# Mutating a nanobody against a Clitoria ternatea SCP domain

The starting design was a nanobody set against a largely helical face of an SCP domain-containing protein from Clitoria ternatea. All structures and outcomes here were predicted computationally, and none was tested experimentally.

Target: MCYITLAQDSPEEYLDEHNKARAEVGVGPLKWNETIAAYALKYAKLMVEKNCDVAPSRGPYGESQALGVEMSGADAVTLWLSEKPNYELKSNKCVFGECSHYTQMVWRNSTDLGCASLKCPTVGVFIICNYSPPGNIKGETPY

Starting nanobody: DVQLQASGGGSVQAGGSLRLSCVASQNIFSFPVTGWYRQVPGSQRERVALIISIEPTYAGSVEGRFTISRDNAKNSIYLQMNNLKPEDSAVYYCRALGFNSYWGQGTQVTVSS

Numbering runs sequentially along each chain, without an antibody scheme. In CDR1, Pro32 and Val33 rested on target Leu79 and Thr78, while CDR2 covered the target helix from Thr78 to Pro85. CDR3 reached target Asp75, Leu79 and the Leu67–Val69 stretch, and framework Arg47 formed a salt bridge with target Glu17.

Each variant was made from the best design so far, the incumbent, and compared with it. Mutated residues are always the nanobody's, and their contact partners are the target's.

1. Pro32→Tyr + Leu97→Ile changed two residues lying against Leu79, with Leu97 also meeting Asp75. The variant was far inferior by the score and could not be placed confidently. Added bulk or altered branching may have spoiled the fit around Leu79.

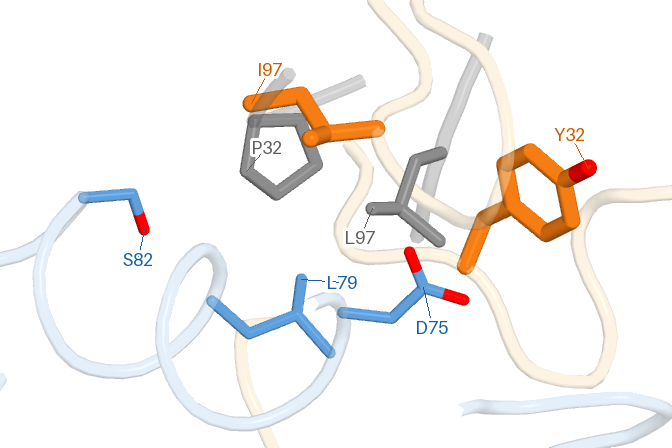
Pro32→Tyr + Leu97→Ile near target Asp75, Leu79 and Ser82, with old side chains gray, new ones orange and target residues blue. Only one of the repeated predictions is pictured each time, with dashes for its possible hydrogen bonds; the text counts only contacts that most of the models share.

2. Pro32→Ala + Ser53→Asn + Phe99→Ser altered all three loops. Pro32 had touched Leu79, Ser53 had met Ser82 and Pro85, and Phe99 had covered Leu67 and Gly68 while hydrogen-bonding to Val69, backbone to backbone. This was a much poorer predicted binder. No reliable pose emerged to show which mutation mattered.

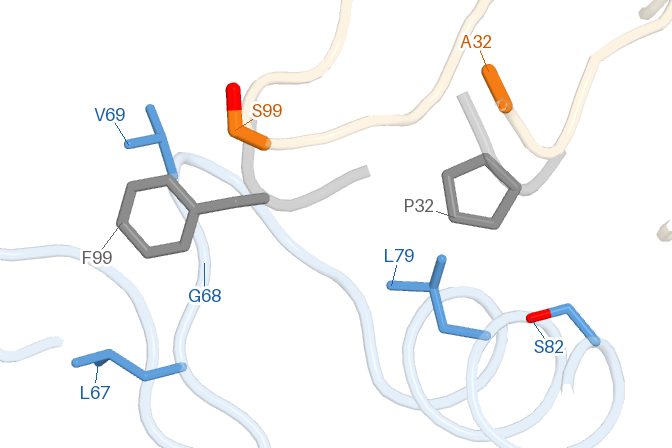
Pro32→Ala + Phe99→Ser overlaid on the earlier pose, near target Leu67, Val69 and Leu79.

3. Leu50→His replaced a CDR2 residue that only grazed Thr78. It was predicted to be strongly deleterious, leaving the pose uncertain. So slight a contact hardly explains this, though leucine may support the loop itself.

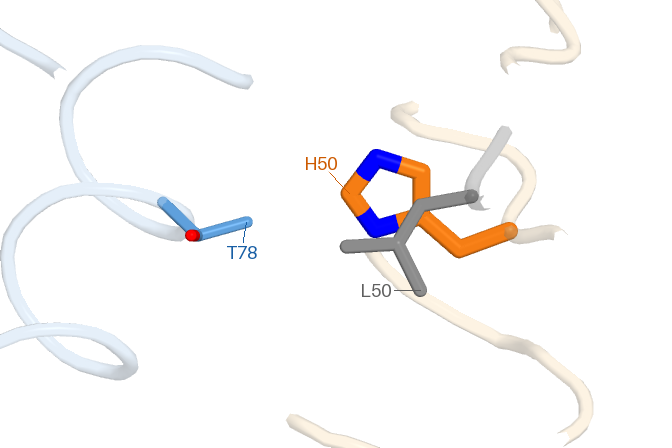
Leu50→His beside target Thr78.

4. Arg95→His changed the CDR3 residue salt-bridged to Asp75. By the score, it was far inferior. The complex lacked a dependable arrangement, plausibly because histidine, shorter and mostly uncharged, could not maintain the bridge.

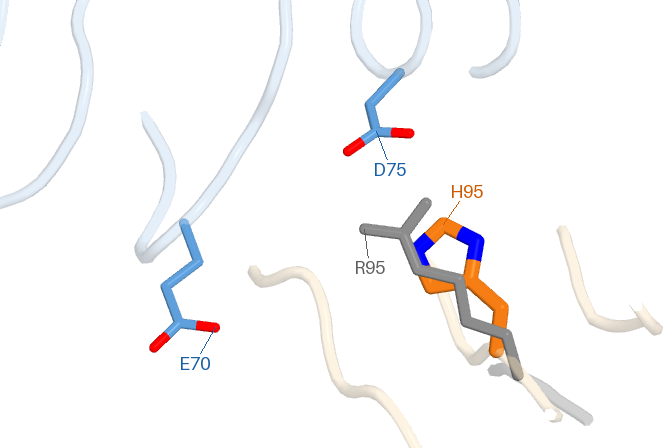
Arg95→His with target Glu70 and Asp75.

5. Val33→Ile + Leu97→Arg + Phe99→Leu changed the residues against Thr78, Asp75/Leu79 and Leu67–Val69, respectively. A much poorer predicted binder resulted, with no trustworthy pose. Arginine might suit nonpolar Leu79 badly, but its effect was not isolated.

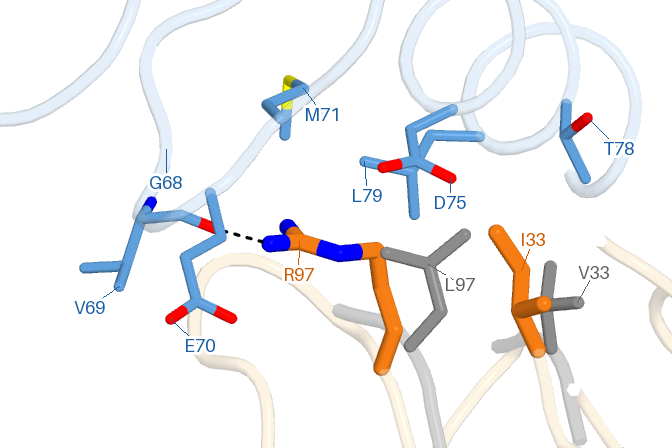
Val33→Ile + Leu97→Arg near target Asp75, Thr78 and Leu79.

6. Ser53→Gly + Phe99→Ser trimmed the side chains resting on Ser82/Pro85 and Leu67/Gly68. The pair was predicted to be beneficial and became the incumbent. Both new residues made only glancing contact, but nanobody Ile54 now settled on Pro85, perhaps helped by glycine's flexibility. Ser99 was evidently tolerable here, so it probably did not explain variant 2 alone.

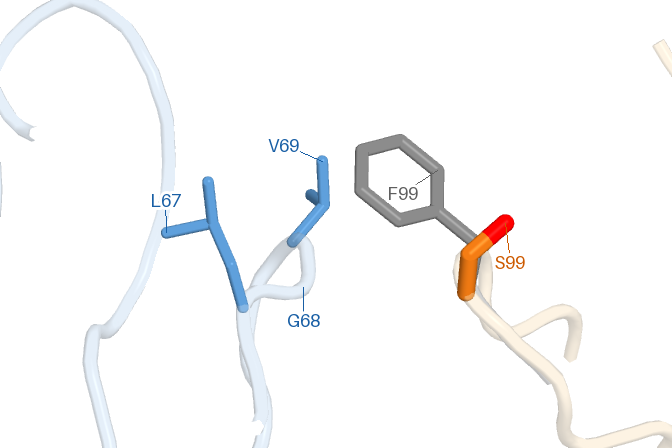
Phe99→Ser beside target Leu67, Gly68 and Val69.

7. Thr57→Asp put a charge at a CDR2 position with no consistent target contact. Superior by the score, it was carried forward. Asp57 formed a salt bridge with Lys20, which apparently outweighed repulsion from nearby target Glu17 and Glu24.

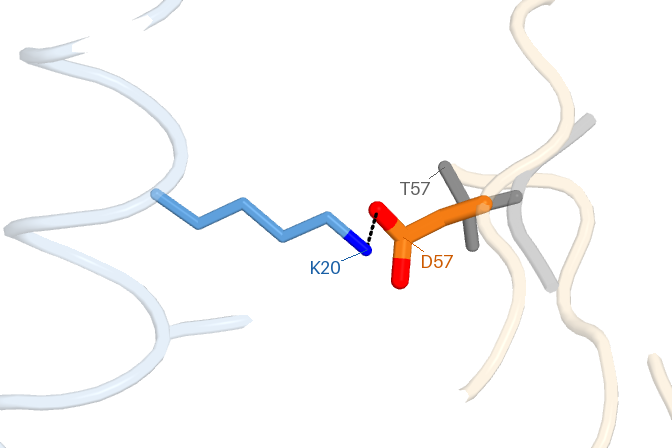
Thr57→Asp with target Lys20.

8. Leu50→Trp + Glu55→Tyr replaced the leucine grazing Thr78 and a glutamate that lay near Glu24 and salt-bridged Lys84. The combination was predicted to be highly deleterious. Trp50 only brushed Glu17 and Thr78, Tyr55 found no steady partner, and nanobody Ile54 left Pro85. The two large rings may have displaced CDR2.

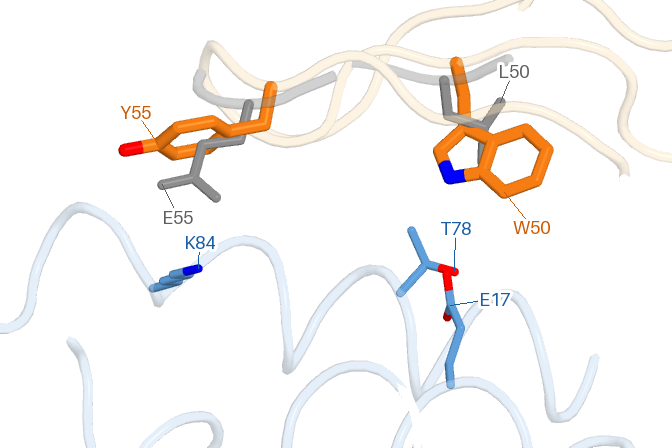
Leu50→Trp + Glu55→Tyr with target Glu17, Thr78 and Lys84.

9. Ile52→Leu + Ile54→Thr + Glu55→Asp reworked CDR2, where Ile52 touched Thr78, Leu81 and Ser82, Ile54 met Pro85, and Glu55 paired with Lys84. This better predicted binder became the incumbent. Leu52 kept Leu81 and Ser82, and Asp55 took over the Pro85 contact as Thr54 receded. Position 55 lost its salt bridge but also its closeness to target Glu24, possibly a favorable trade, although no single mutation can be credited.

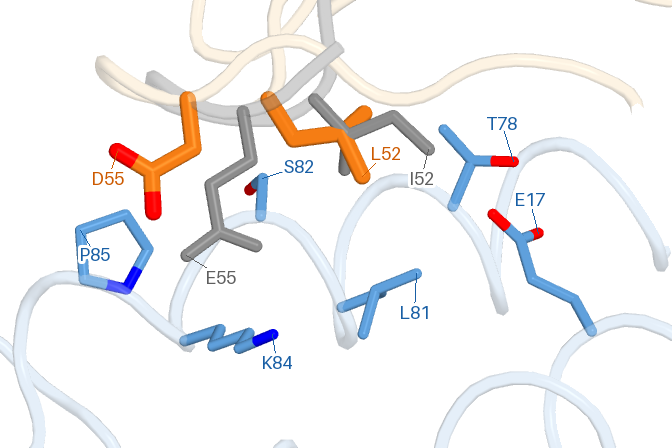
Ile52→Leu + Glu55→Asp near target Leu81, Ser82, Lys84 and Pro85.

10. Gly53→Tyr added a ring where glycine had skimmed Ser82. The result was far inferior by the score. Tyr53 pressed against Ser82, so the contacts alone do not explain the drop. The loop may need a small or flexible residue here.

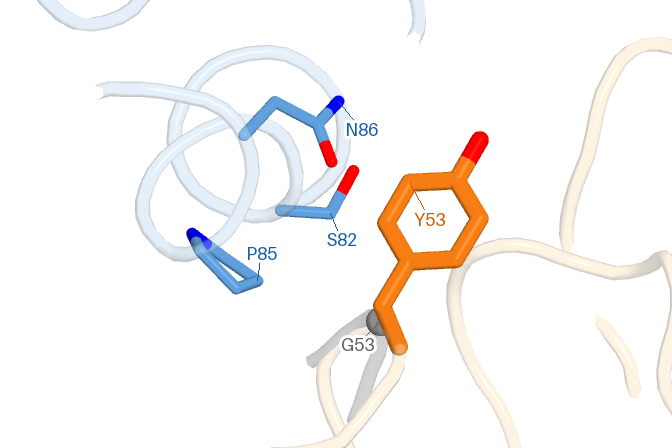
Gly53→Tyr with target Ser82, Pro85 and Asn86.

11. Phe31→Ile + Val33→Ile + Leu52→Ile changed a residue with no steady contact, one on Thr78/Leu79 and one on Leu81/Ser82. Together they were predicted to be strongly deleterious. Nanobody Ile52 and Arg47 regained Thr78, but Pro32 lost Leu79, Asp55 lost Pro85, and Ser99 lost the backbone hydrogen bond it made to Val69 in the incumbent. These scattered losses suggest that the whole nanobody shifted.

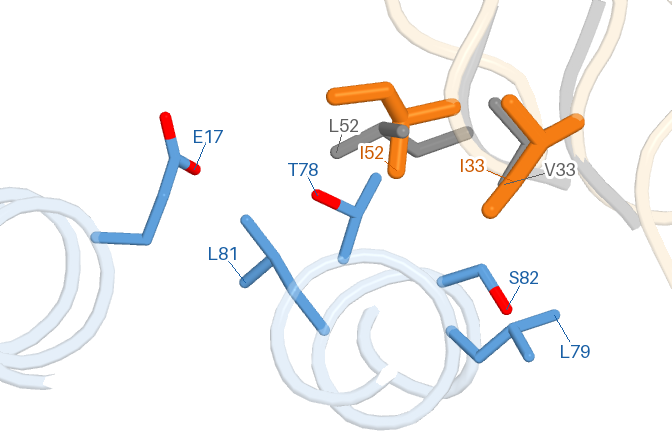
Val33→Ile + Leu52→Ile near target Thr78, Leu79, Leu81 and Ser82.

12. Leu52→Arg + Asp57→Tyr + Asn100→Gln replaced the leucine on Leu81/Ser82, the partner of Lys20 and a residue brushing Val69. The variant was a poorer predicted binder. Arg52 kept the helix contacts, added Thr78 and salt-bridged Glu17, while Tyr57 and Gln100 touched the target only lightly. The new bridge perhaps could not repay the loss of the one to Lys20.

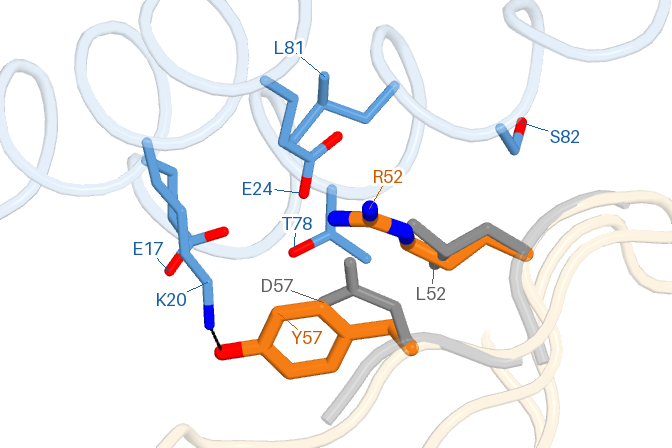
Leu52→Arg + Asp57→Tyr with target Glu17, Lys20, Leu81 and Ser82.

13. Val33→Tyr + Leu52→Tyr + Thr54→Phe put aromatics at positions touching Thr78/Leu79, Leu81/Ser82 and, faintly, Pro85. By the score this was far inferior, and its placement was unreliable. Three rings may have crowded the helix.

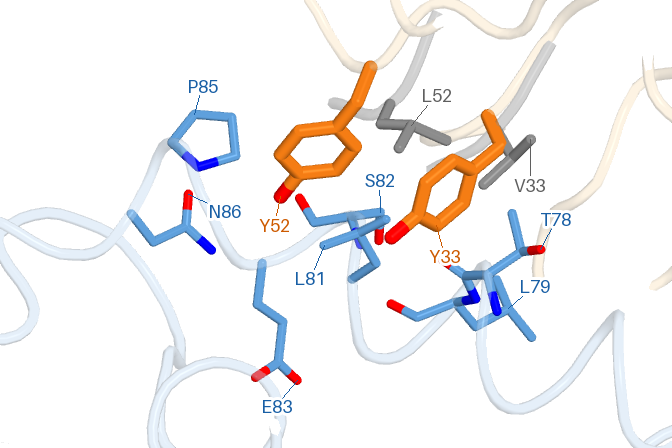
Val33→Tyr + Leu52→Tyr overlaid on the earlier pose, near target Thr78, Leu79, Leu81 and Ser82.

14. Ala59→Glu changed a CDR2 residue just within reach of Lys20. It was predicted to be about neutral and was not kept. Glu59 made no lasting contact, perhaps because nanobody Asp57 already engaged the lysine.

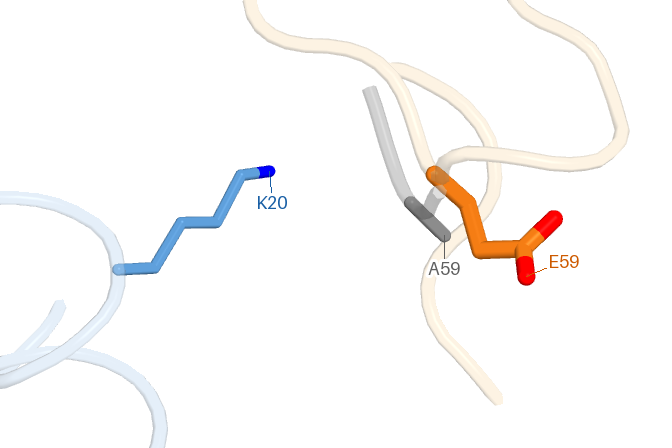
Ala59→Glu with target Lys20.

15. Ser99→Thr added a methyl group to the residue hydrogen-bonded to Val69. The variant was roughly level by the score, and the incumbent stayed. The bond persisted, presumably because it joins backbone atoms.

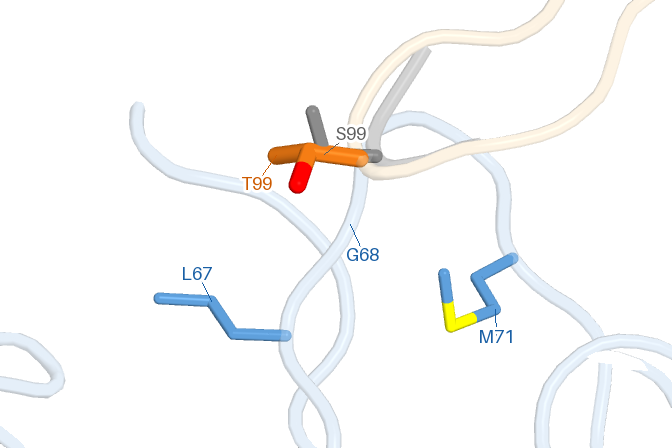
Ser99→Thr near target Leu67, Gly68 and Met71.

16. Leu52→Ala + Ser99→Gly shortened the residues meeting Leu81/Ser82 and Val69. This gave a much poorer predicted binder without a confident placement. Lost nonpolar contact, a looser CDR3 or both could be responsible.

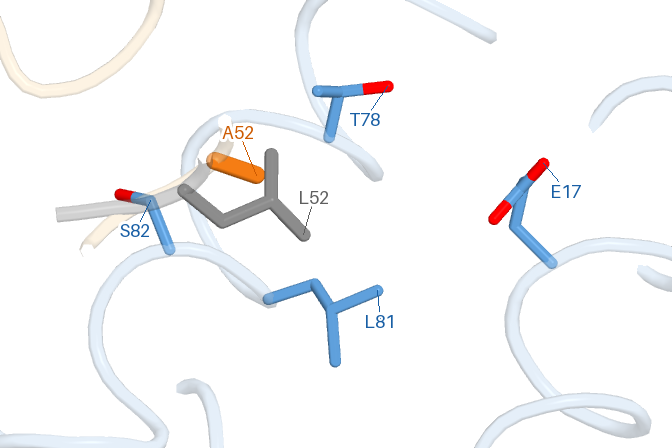
Leu52→Ala near target Thr78, Leu81 and Ser82.

17. Val33→Tyr + Leu52→His + Ser99→Ile altered the residues on Thr78/Leu79, Leu81/Ser82 and Val69. The set was predicted to be severely deleterious, and no convincing pose remained. Tyr33, shared with variant 13, may be too large, but it was never tried alone.

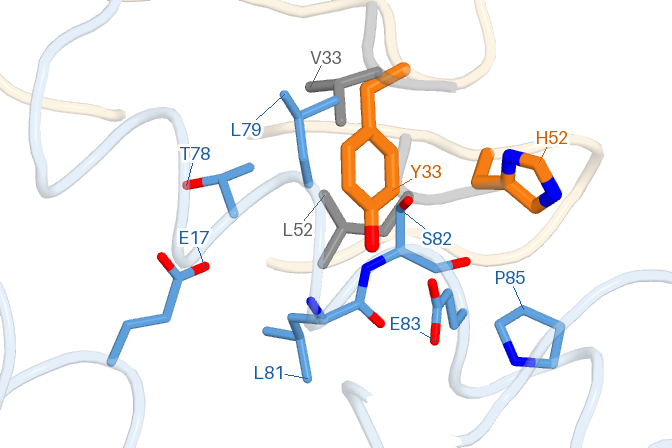
Val33→Tyr + Leu52→His overlaid on the earlier pose, near target Thr78, Leu79, Leu81 and Ser82.

18. Leu52→Tyr changed only the residue lying on Leu81 and Ser82. It proved far inferior by the score. Tyr52 kept both contacts and added Pro85, nanobody Leu97 gained Thr78, and nanobody Asp57 moved away from Glu17. These apparent gains leave the result unexplained, though accommodating the ring may have strained the fit.

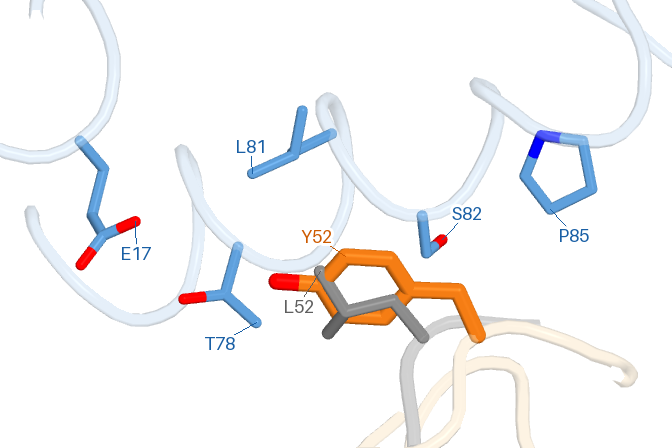
Leu52→Tyr with target Leu81, Ser82 and Pro85.

The best design overall was variant 9, carrying Ile52→Leu + Ser53→Gly + Ile54→Thr + Glu55→Asp + Thr57→Asp + Phe99→Ser. It was a far better predicted binder than the start, with a confidently modelled interface.

Final nanobody: DVQLQASGGGSVQAGGSLRLSCVASQNIFSFPVTGWYRQVPGSQRERVALILGTDPDYAGSVEGRFTISRDNAKNSIYLQMNNLKPEDSAVYYCRALGSNSYWGQGTQVTVSS

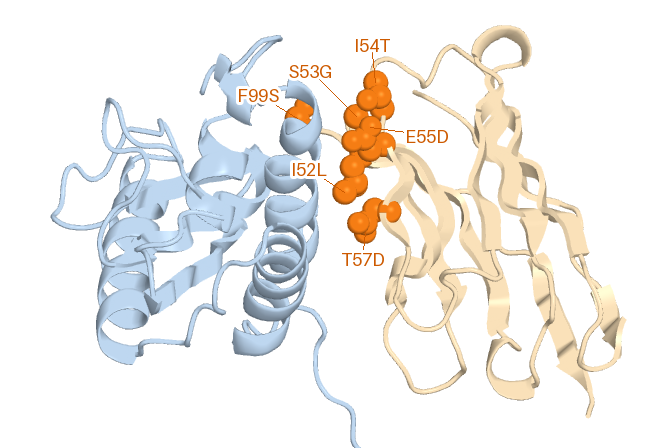
The final complex, with the target pale blue, the nanobody pale orange and side chains that differ from the start as orange spheres.

The predictions favor a binder that lays modest nonpolar side chains along the target's Asp75–Ser82 helix: Pro32 and Leu97 on Leu79, Val33 on Thr78 and Leu79, and Leu52 on Leu81 and Ser82. Around that core they favor complementary charges, with nanobody Arg95 facing Asp75 and Asp57 facing Lys20, each supported by a single mutation. Nanobody Arg47 also paired with Glu17 but was never varied. Asp55 on target Pro85 and backbone hydrogen bonds linking Tyr58 to target Lys20 and Ser99 to target Val69 completed the interface.

On the nanobody, the predictions also favor keeping Leu50, a small residue at 53, and serine or threonine at 99. They disfavor histidine at 50 or 95 and tyrosine at 52 or 53, even where a ring adds contacts. Enlarging Val33 or shrinking Leu52 also looks risky, although that evidence came only from combined mutations.